Scientist: The binder covers a face of a bacterial cold-shock domain protein where aromatic side chains lie across the strands, bordered by lysine-bearing loops. Our binder is a nanobody, numbered sequentially along its chain.

Target: MSNQVIGTVKWFNEAKGFGFISQANGNDLFVHFRNILGDGFKKLIEGDQVSFTVGKGPKGLQAENVTTI

Starting nanobody: QVQLVESGGGLVQAGGSLRLSCAASGFTFSKEFMHWYRQAPGKEREWVAAIDPSGSKTHYADSVKGRFTISRDNAKNTVYLQMNSLKPEDTAVYYCNVYKVFSDDDDEDYWGQGTQVTVSS

Backbone model:
Amino acid sequence: MSNQVIGTVKWFNEAKGFGFISQANGNDLFVHFRNILGDGFKKLIEGDQVSFTVGKGPKGLQAENVTTI
Amino acid sequence: QVQLVESGGGLVQAGGSLRLSCAASGFTFSKEFMHWYRQAPGKEREWVAAIDPSGSKTHYADSVKGRFTISRDNAKNTVYLQMNSLKPEDTAVYYCNVYKVFSDDDDEDYWGQGTQVTVSS
Repeated sequence: MSNQVIGTVKWFNEAKGFGFISQANGNDLFVHFRNILGDGFKKLIEGDQVSFTVGKGPKGLQAENVTTI
Repeated sequence: QVQLVESGGGLVQAGGSLRLSCAASGFTFSKEFMHWYRQAPGKEREWVAAIDPSGSKTHYADSVKGRFTISRDNAKNTVYLQMNSLKPEDTAVYYCNVYKVFSDDDDEDYWGQGTQVTVSS
């Protein structure tokens, strides 16, 4: 475990399965529901704190391994 | 074939305004979120704004909130970015983007060719 970042869910649309996470030192990051850890429906709620790693996707940098704290 | 064509970029002095347009075709425009991204030289592509399918909900990066307004005209299949109070930091190529709702498809993401915005100090 090494490159975890803490951020805040800026917005997440459950019907479309994506949204954006803000971080203190960096750009807002795209998050797709496939990159949220856990079972069942994977969703985020605006304002939640999350832990994640930064990866590359087709949009550039994105949040991966996303877990609510 | 999804096509996105941006226009309206140019050179403008700091404090000025520009309006970008993105003409979309090849998909049901009124059912998709539309996004603007930008990329300055030597920097990573940065999300700027998003608008939901109906145009009723908008979201902005903190760096542009209060200065930029995203809008759409579903009758014209066009998304707009009104950029006011421009700063040299806004200098970038601006890209229109659509993310289609396919949970398992690697081809969910479509981009235009971009339009250059240059803000002189």

Colleague: The structures and outcomes we discuss are all computer predictions, and none is a laboratory measurement. Each trial is compared with the incumbent, the best design so far.

Scientist: The first trial combines Phe33Val in CDR1 with Tyr99Leu and Ser103Leu in CDR3. Nanobody Phe33 touches the target's Trp11, Asn13, Lys16 and Phe18; Tyr99 meets its Phe18, Phe30, His32 and Lys59; Ser103 meets its Phe33 and Arg34.

Colleague: A predicted gain, so this becomes the incumbent. Val33 keeps only target Phe18, Leu99 keeps Phe18 and Phe30, and Leu103 retains serine's contacts. Nanobody Val101 now reaches target His32 and Phe33. Smaller side chains may let the loops settle closer, but no single mutation can take the credit.

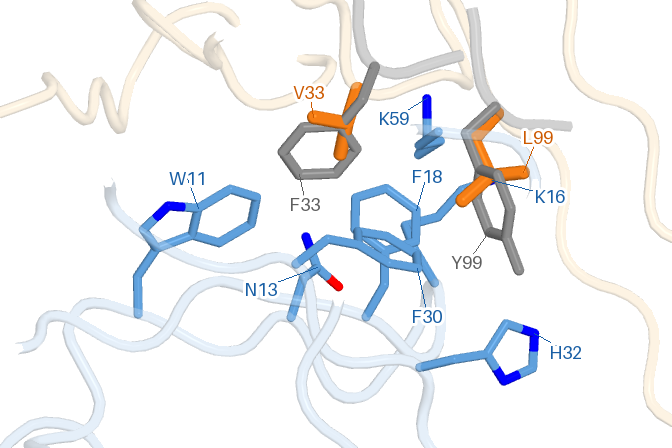
Tyr99Leu and Phe33Val near target Trp11, Phe18 and Phe30, with old side chains gray, new ones orange and target residues blue. Here and below, any dashes link polar atoms that lie close in one sampled model; the discussion ignores those that don't recur across predictions.

Scientist: What about His59Met, Leu99Val and Leu103Asp? His59, in CDR2, rests on target Trp11, and both leucines lie against target phenylalanines.

Colleague: It ranks far lower, with no reliable docking. Shortening one leucine and charging the other may weaken the hydrophobic packing.

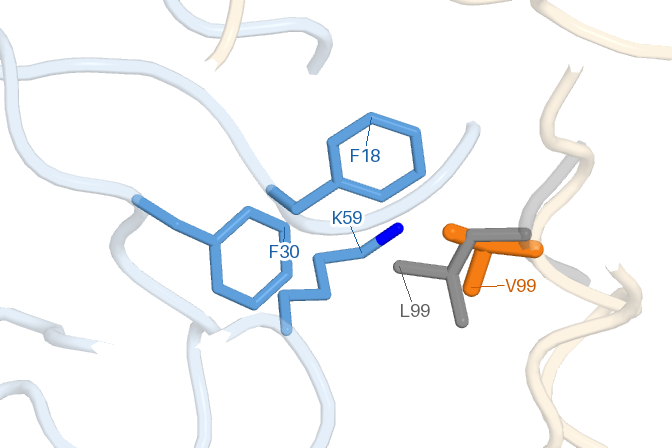
Leu99Val beside target Phe18, Phe30 and Lys59.

Scientist: And Asp52Lys, Asn97Trp and Leu103Arg? Asp52 in CDR2 grazes target Asn13, Asn97 in CDR3 hydrogen-bonds to target Lys59, and Leu103 contacts target Phe33 and Arg34.

Colleague: A large predicted loss, and the binding position becomes uncertain. Added positive charge may suit this lysine- and arginine-bearing surface poorly, or tryptophan may be too bulky.

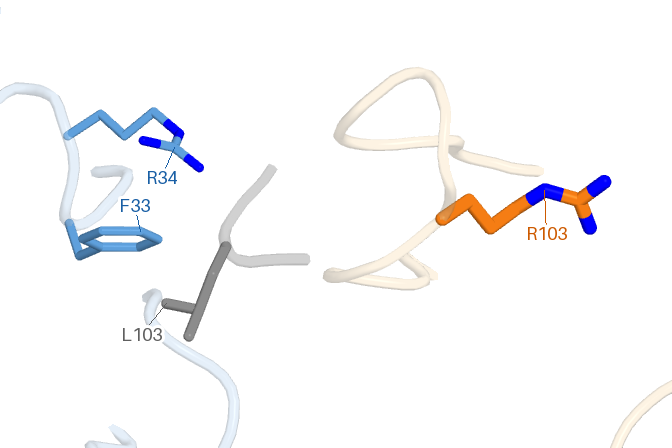
Leu103Arg near target Phe33 and Arg34, with the variant overlaid on the earlier pose.

Scientist: Next come Lys31Ser in CDR1, Asp52Gly and Phe102Trp in CDR3. Lys31 and Phe102 make backbone hydrogen bonds to target Lys16 and Arg34, respectively; Asp52 skims target Asn13.

Colleague: Predicted affinity is much lower, and no dependable complex emerges. Backbone bonds could survive substitution, so the contacts leave this unexplained.

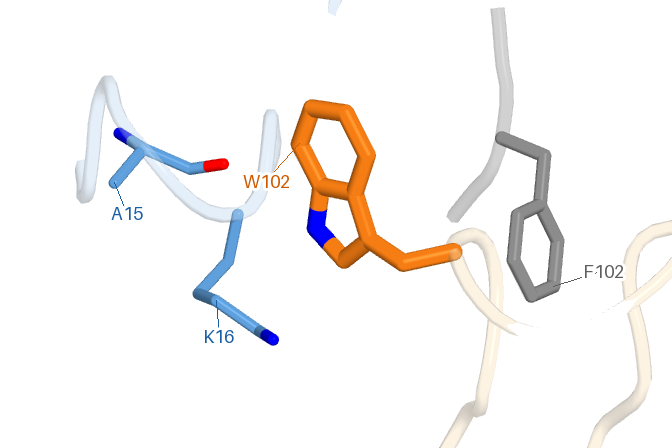
Phe102Trp near target Ala15 and Lys16, with the variant overlaid on the earlier pose.

Scientist: How does Asp109Thr fare? That CDR3 aspartate forms a salt bridge with target Lys59.

Colleague: It is predicted to bind worse. Threonine touches target Pro58 instead, and framework Tyr37 gains a hydrogen bond to Lys59, which apparently cannot replace the charge pair.

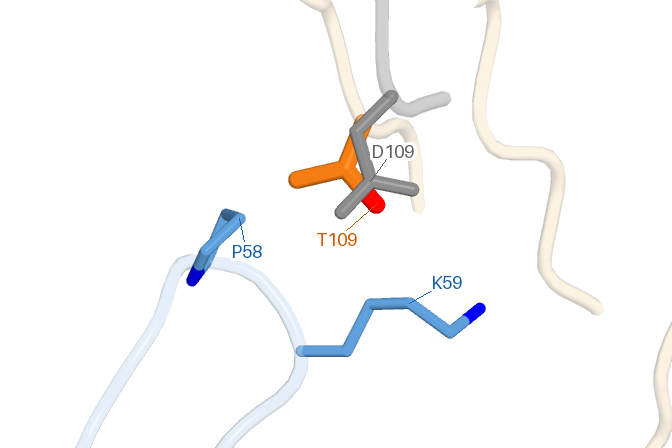
Asp109Thr beside target Pro58 and Lys59.

Scientist: And Glu32Gln, in CDR1? The glutamate pairs with target Lys16.

Colleague: A large predicted loss, leaving no trustworthy pose. Glutamine is similar in size but neutral, which suggests that the charge itself matters.

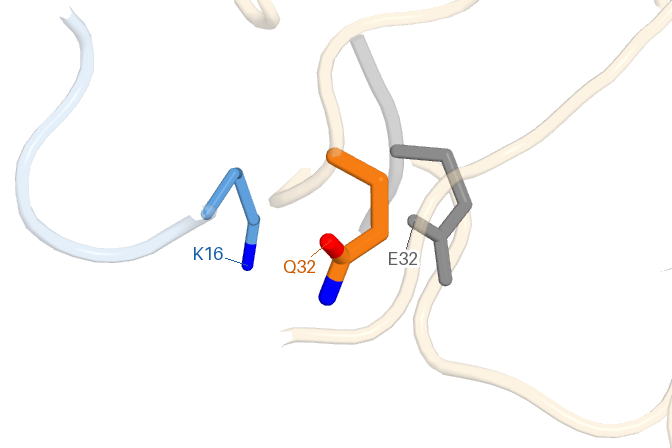
Glu32Gln beside target Lys16.

Scientist: Leu99Tyr restores the starting residue where leucine sits against target Phe18 and Phe30. What happens?

Colleague: It ranks lower, although tyrosine keeps both contacts and adds target His32 and Lys59. Leucine may simply fit the rings better; touching more residues need not help.

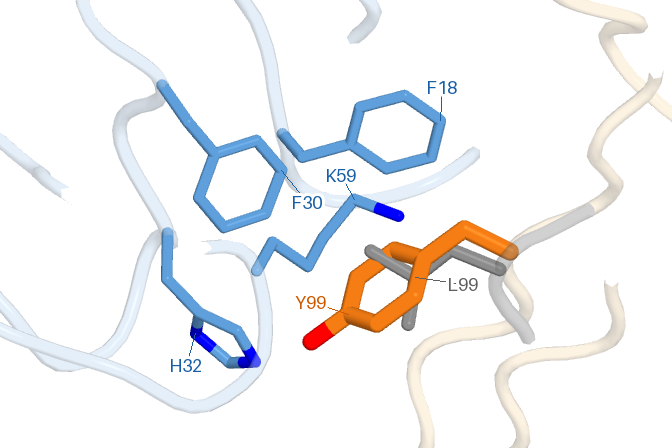
Leu99Tyr among target Phe18, Phe30, His32 and Lys59.

Scientist: What of Leu103Gln? Leucine leans on target Phe33, while its backbone hydrogen-bonds to target Arg34.

Colleague: Predicted affinity is essentially unchanged, and the incumbent stays. Glutamine loses the Phe33 contact but keeps the backbone bond, which may matter more. Nanobody Asp52 also gains a hydrogen bond to target Asn13, while Val101 leaves target His32.

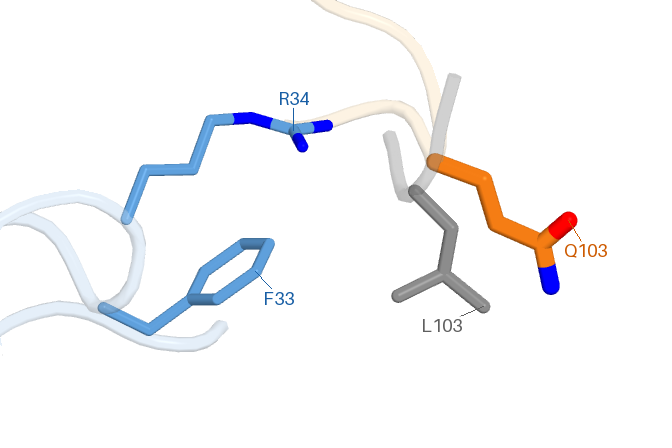
Leu103Gln beside target Phe33 and Arg34.

Scientist: Then Asp105Ser, in CDR3? The aspartate makes a salt bridge with target Arg34.

Colleague: This is predicted to bind better and becomes the incumbent. Serine only brushes Arg34, so the contacts don't explain the gain. Perhaps it eases repulsion within this very acidic loop.

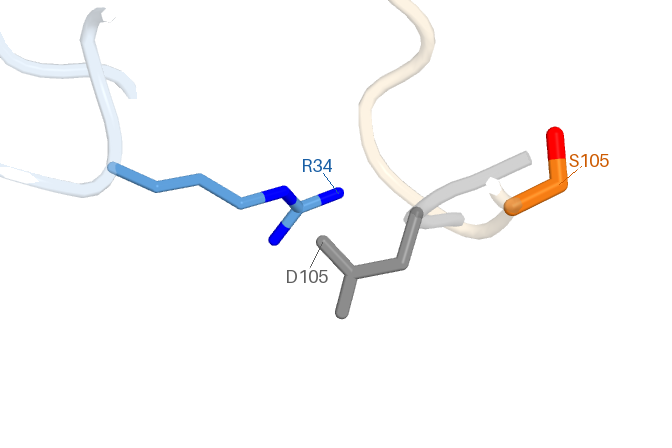
Asp105Ser beside target Arg34.

Scientist: Consider Val33Ile, Val101Leu and Asp109Glu. Val33 touches target Phe18, Val101 touches target Phe18, His32 and Phe33, and Asp109 pairs with target Lys59.

Colleague: That ranks far lower, without a convincing bound arrangement. Each mutation preserves the chemistry but adds a carbon, so together they may crowd a close fit.

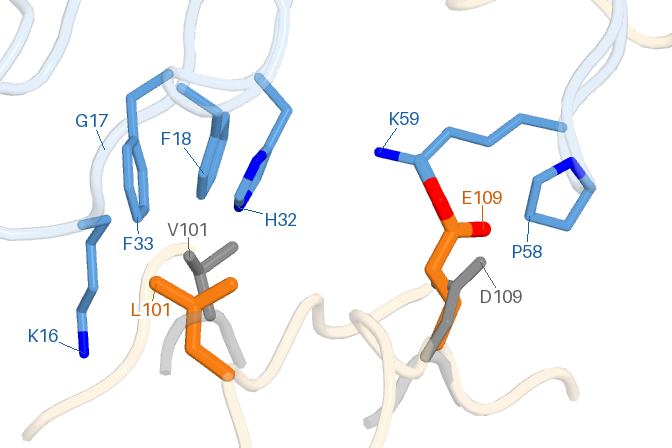
Val101Leu and Asp109Glu near target Phe18, His32, Phe33 and Lys59.

Scientist: And His35Arg, Leu103Met and Asp109Asn? His35, in CDR1, lies against target Trp11 and Phe18; Leu103 meets target Phe33 and Arg34; Asp109 pairs with target Lys59.

Colleague: Predicted affinity is far lower, and the nanobody cannot be placed with confidence. Arginine among the rings and the loss of the acid are both plausible causes.

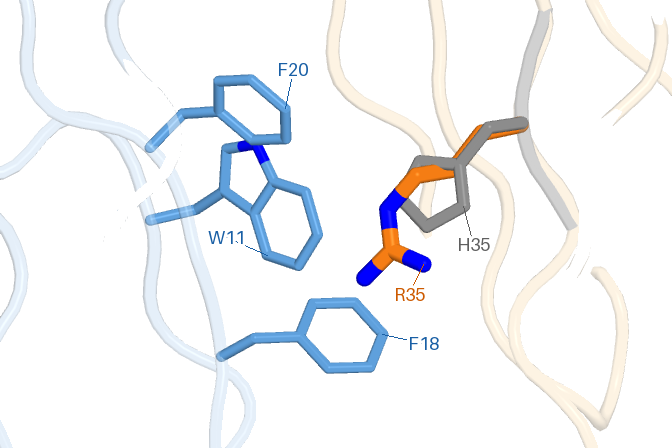
His35Arg near target Trp11, Phe18 and Phe20, with the variant overlaid on the earlier pose.

Scientist: What does His35Ile do at that same spot against target Trp11 and Phe18?

Colleague: It ranks higher and takes over as incumbent. Isoleucine keeps only Trp11, but nanobody Val33 gains target Asn13 and Lys16, and Tyr37 gains target Phe20. Backbone bonds to target Lys10 and Lys16 disappear, as does Val101's contact with target His32. A nonpolar side chain may seat better on this aromatic patch.

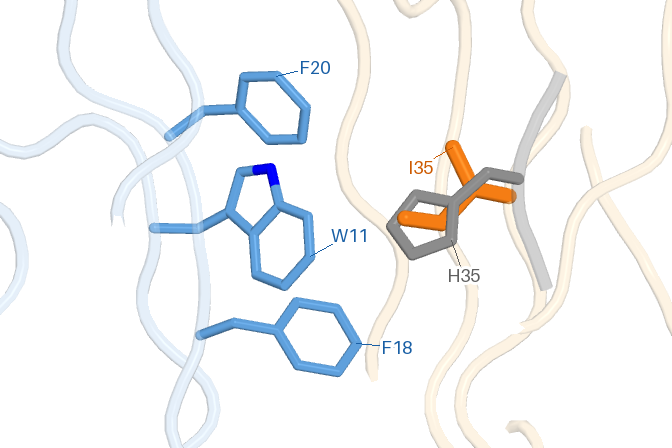
His35Ile beside target Trp11, Phe18 and Phe20.

Scientist: How about Leu99Val alone? The leucine now touches target Phe18, Phe30 and Lys59.

Colleague: A large predicted loss. Valine no longer reaches Phe30, and nanobody Ile35 shifts from target Trp11 to Phe18. Given the tyrosine result, leucine's size and shape seem well matched here.

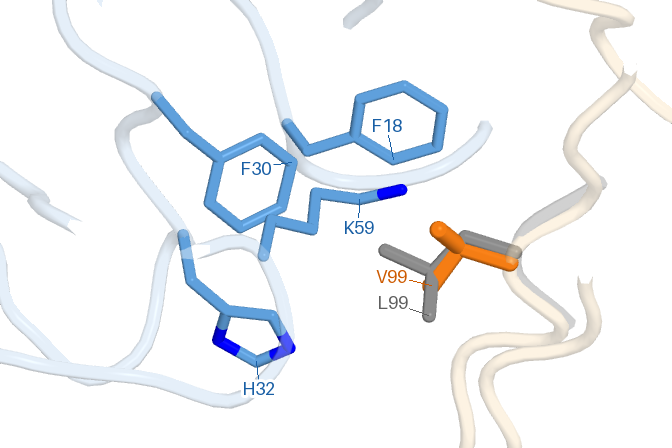
Leu99Val among target Phe18, Phe30, His32 and Lys59.

Scientist: And Glu32Ile, Asn97Phe and Asp109Thr? Glu32 pairs with target Lys16, while Asn97 and Asp109 both hold target Lys59.

Colleague: The design is predicted to bind much worse. Ile32 and Phe97 find no lasting contact, and Thr109 merely rests against Lys59. Both lysines lose polar partners, a likely cause, though the mutations' shares can't be separated.

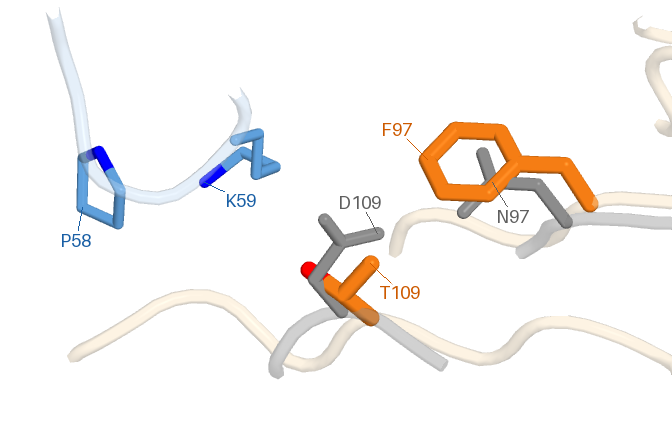
Asp109Thr and Asn97Phe near target Pro58 and Lys59.

Scientist: What about Phe102Trp by itself? The phenylalanine's backbone hydrogen-bonds to target Arg34.

Colleague: It ranks far lower. Tryptophan is left just grazing Arg34, nanobody Ile35 loses target Trp11, and framework Lys65 comes near the like-charged target Lys10. The larger ring may shift the loop and the whole pose.

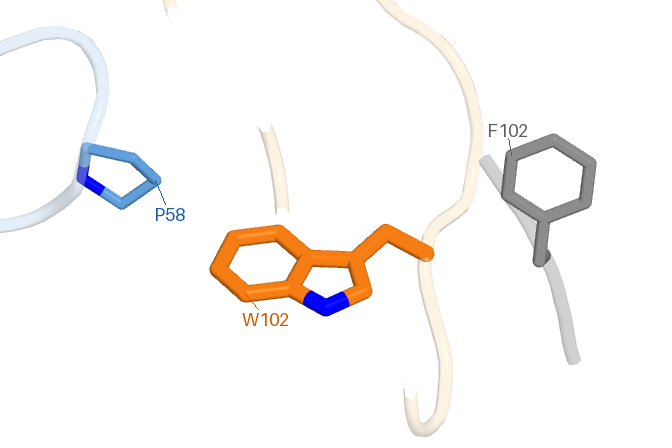
Phe102Trp with target Pro58, the old binder overlaid on the new pose.

Scientist: And Ile35His, Phe102Leu and Leu103Ser? Ile35 touches target Trp11, both CDR3 residues bond to target Arg34 through their backbones, and Leu103 also meets target Phe33.

Colleague: Another large predicted loss. His35 keeps Trp11 and Leu102 keeps its bond, but Ser103 makes only faint contact with Arg34, despite a new salt bridge there from nanobody Asp107. The packing that came with Ile35 disappears, which probably contributes.

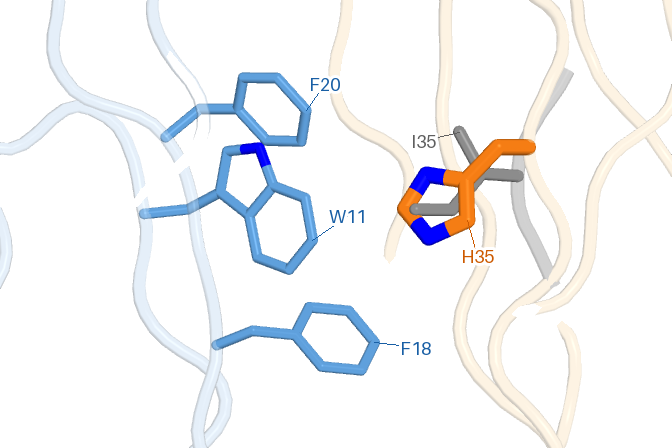
Ile35His beside target Trp11, Phe18 and Phe20.

Scientist: Which design comes out best overall?

Colleague: The one carrying Phe33Val, His35Ile, Tyr99Leu, Ser103Leu and Asp105Ser. It ranks far higher than the start, and its interface is predicted with confidence.

Final nanobody: QVQLVESGGGLVQAGGSLRLSCAASGFTFSKEVMIWYRQAPGKEREWVAAIDPSGSKTHYADSVKGRFTISRDNAKNTVYLQMNSLKPEDTAVYYCNVLKVFLDSDDEDYWGQGTQVTVSS

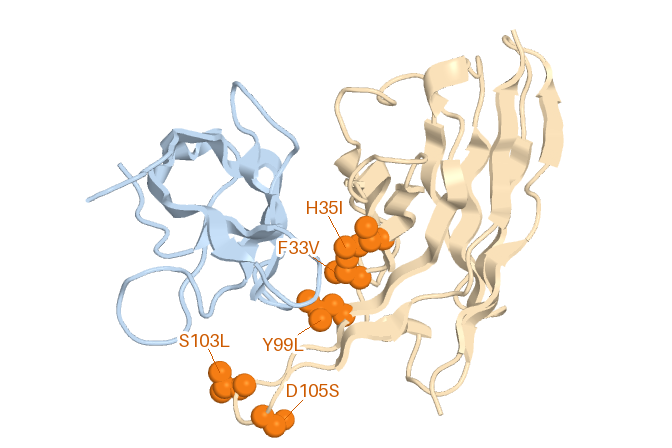
The final complex, with the target pale blue, the nanobody pale orange and side chains that differ from the start as orange spheres.

Scientist: So what does this target want from a binder?

Colleague: The predictions favor closely fitted aliphatic side chains over its aromatic face: Ile35 on target Trp11, Leu99 on target Phe18 and Phe30, and the valines at 33 and 101 alongside. Framework Trp47 and Tyr37 extend that cover, though neither is varied here.

Around the edge, they favor acids facing lysines: Glu32 for target Lys16, and Asp109, joined by Asn97, for target Lys59. Asp62, also untested, pairs with target Lys10. At target Arg34, the preferred design relies on backbone bonds from Phe102 and position 103, which accepts leucine or glutamine, and serine beats aspartate at 105.

The changes to avoid are neutralizing Glu32 or Asp109, swapping Leu99 for valine or tyrosine, and enlarging Phe102 to tryptophan. Added positive charge also looks unfavorable, although that evidence comes only from combined mutations.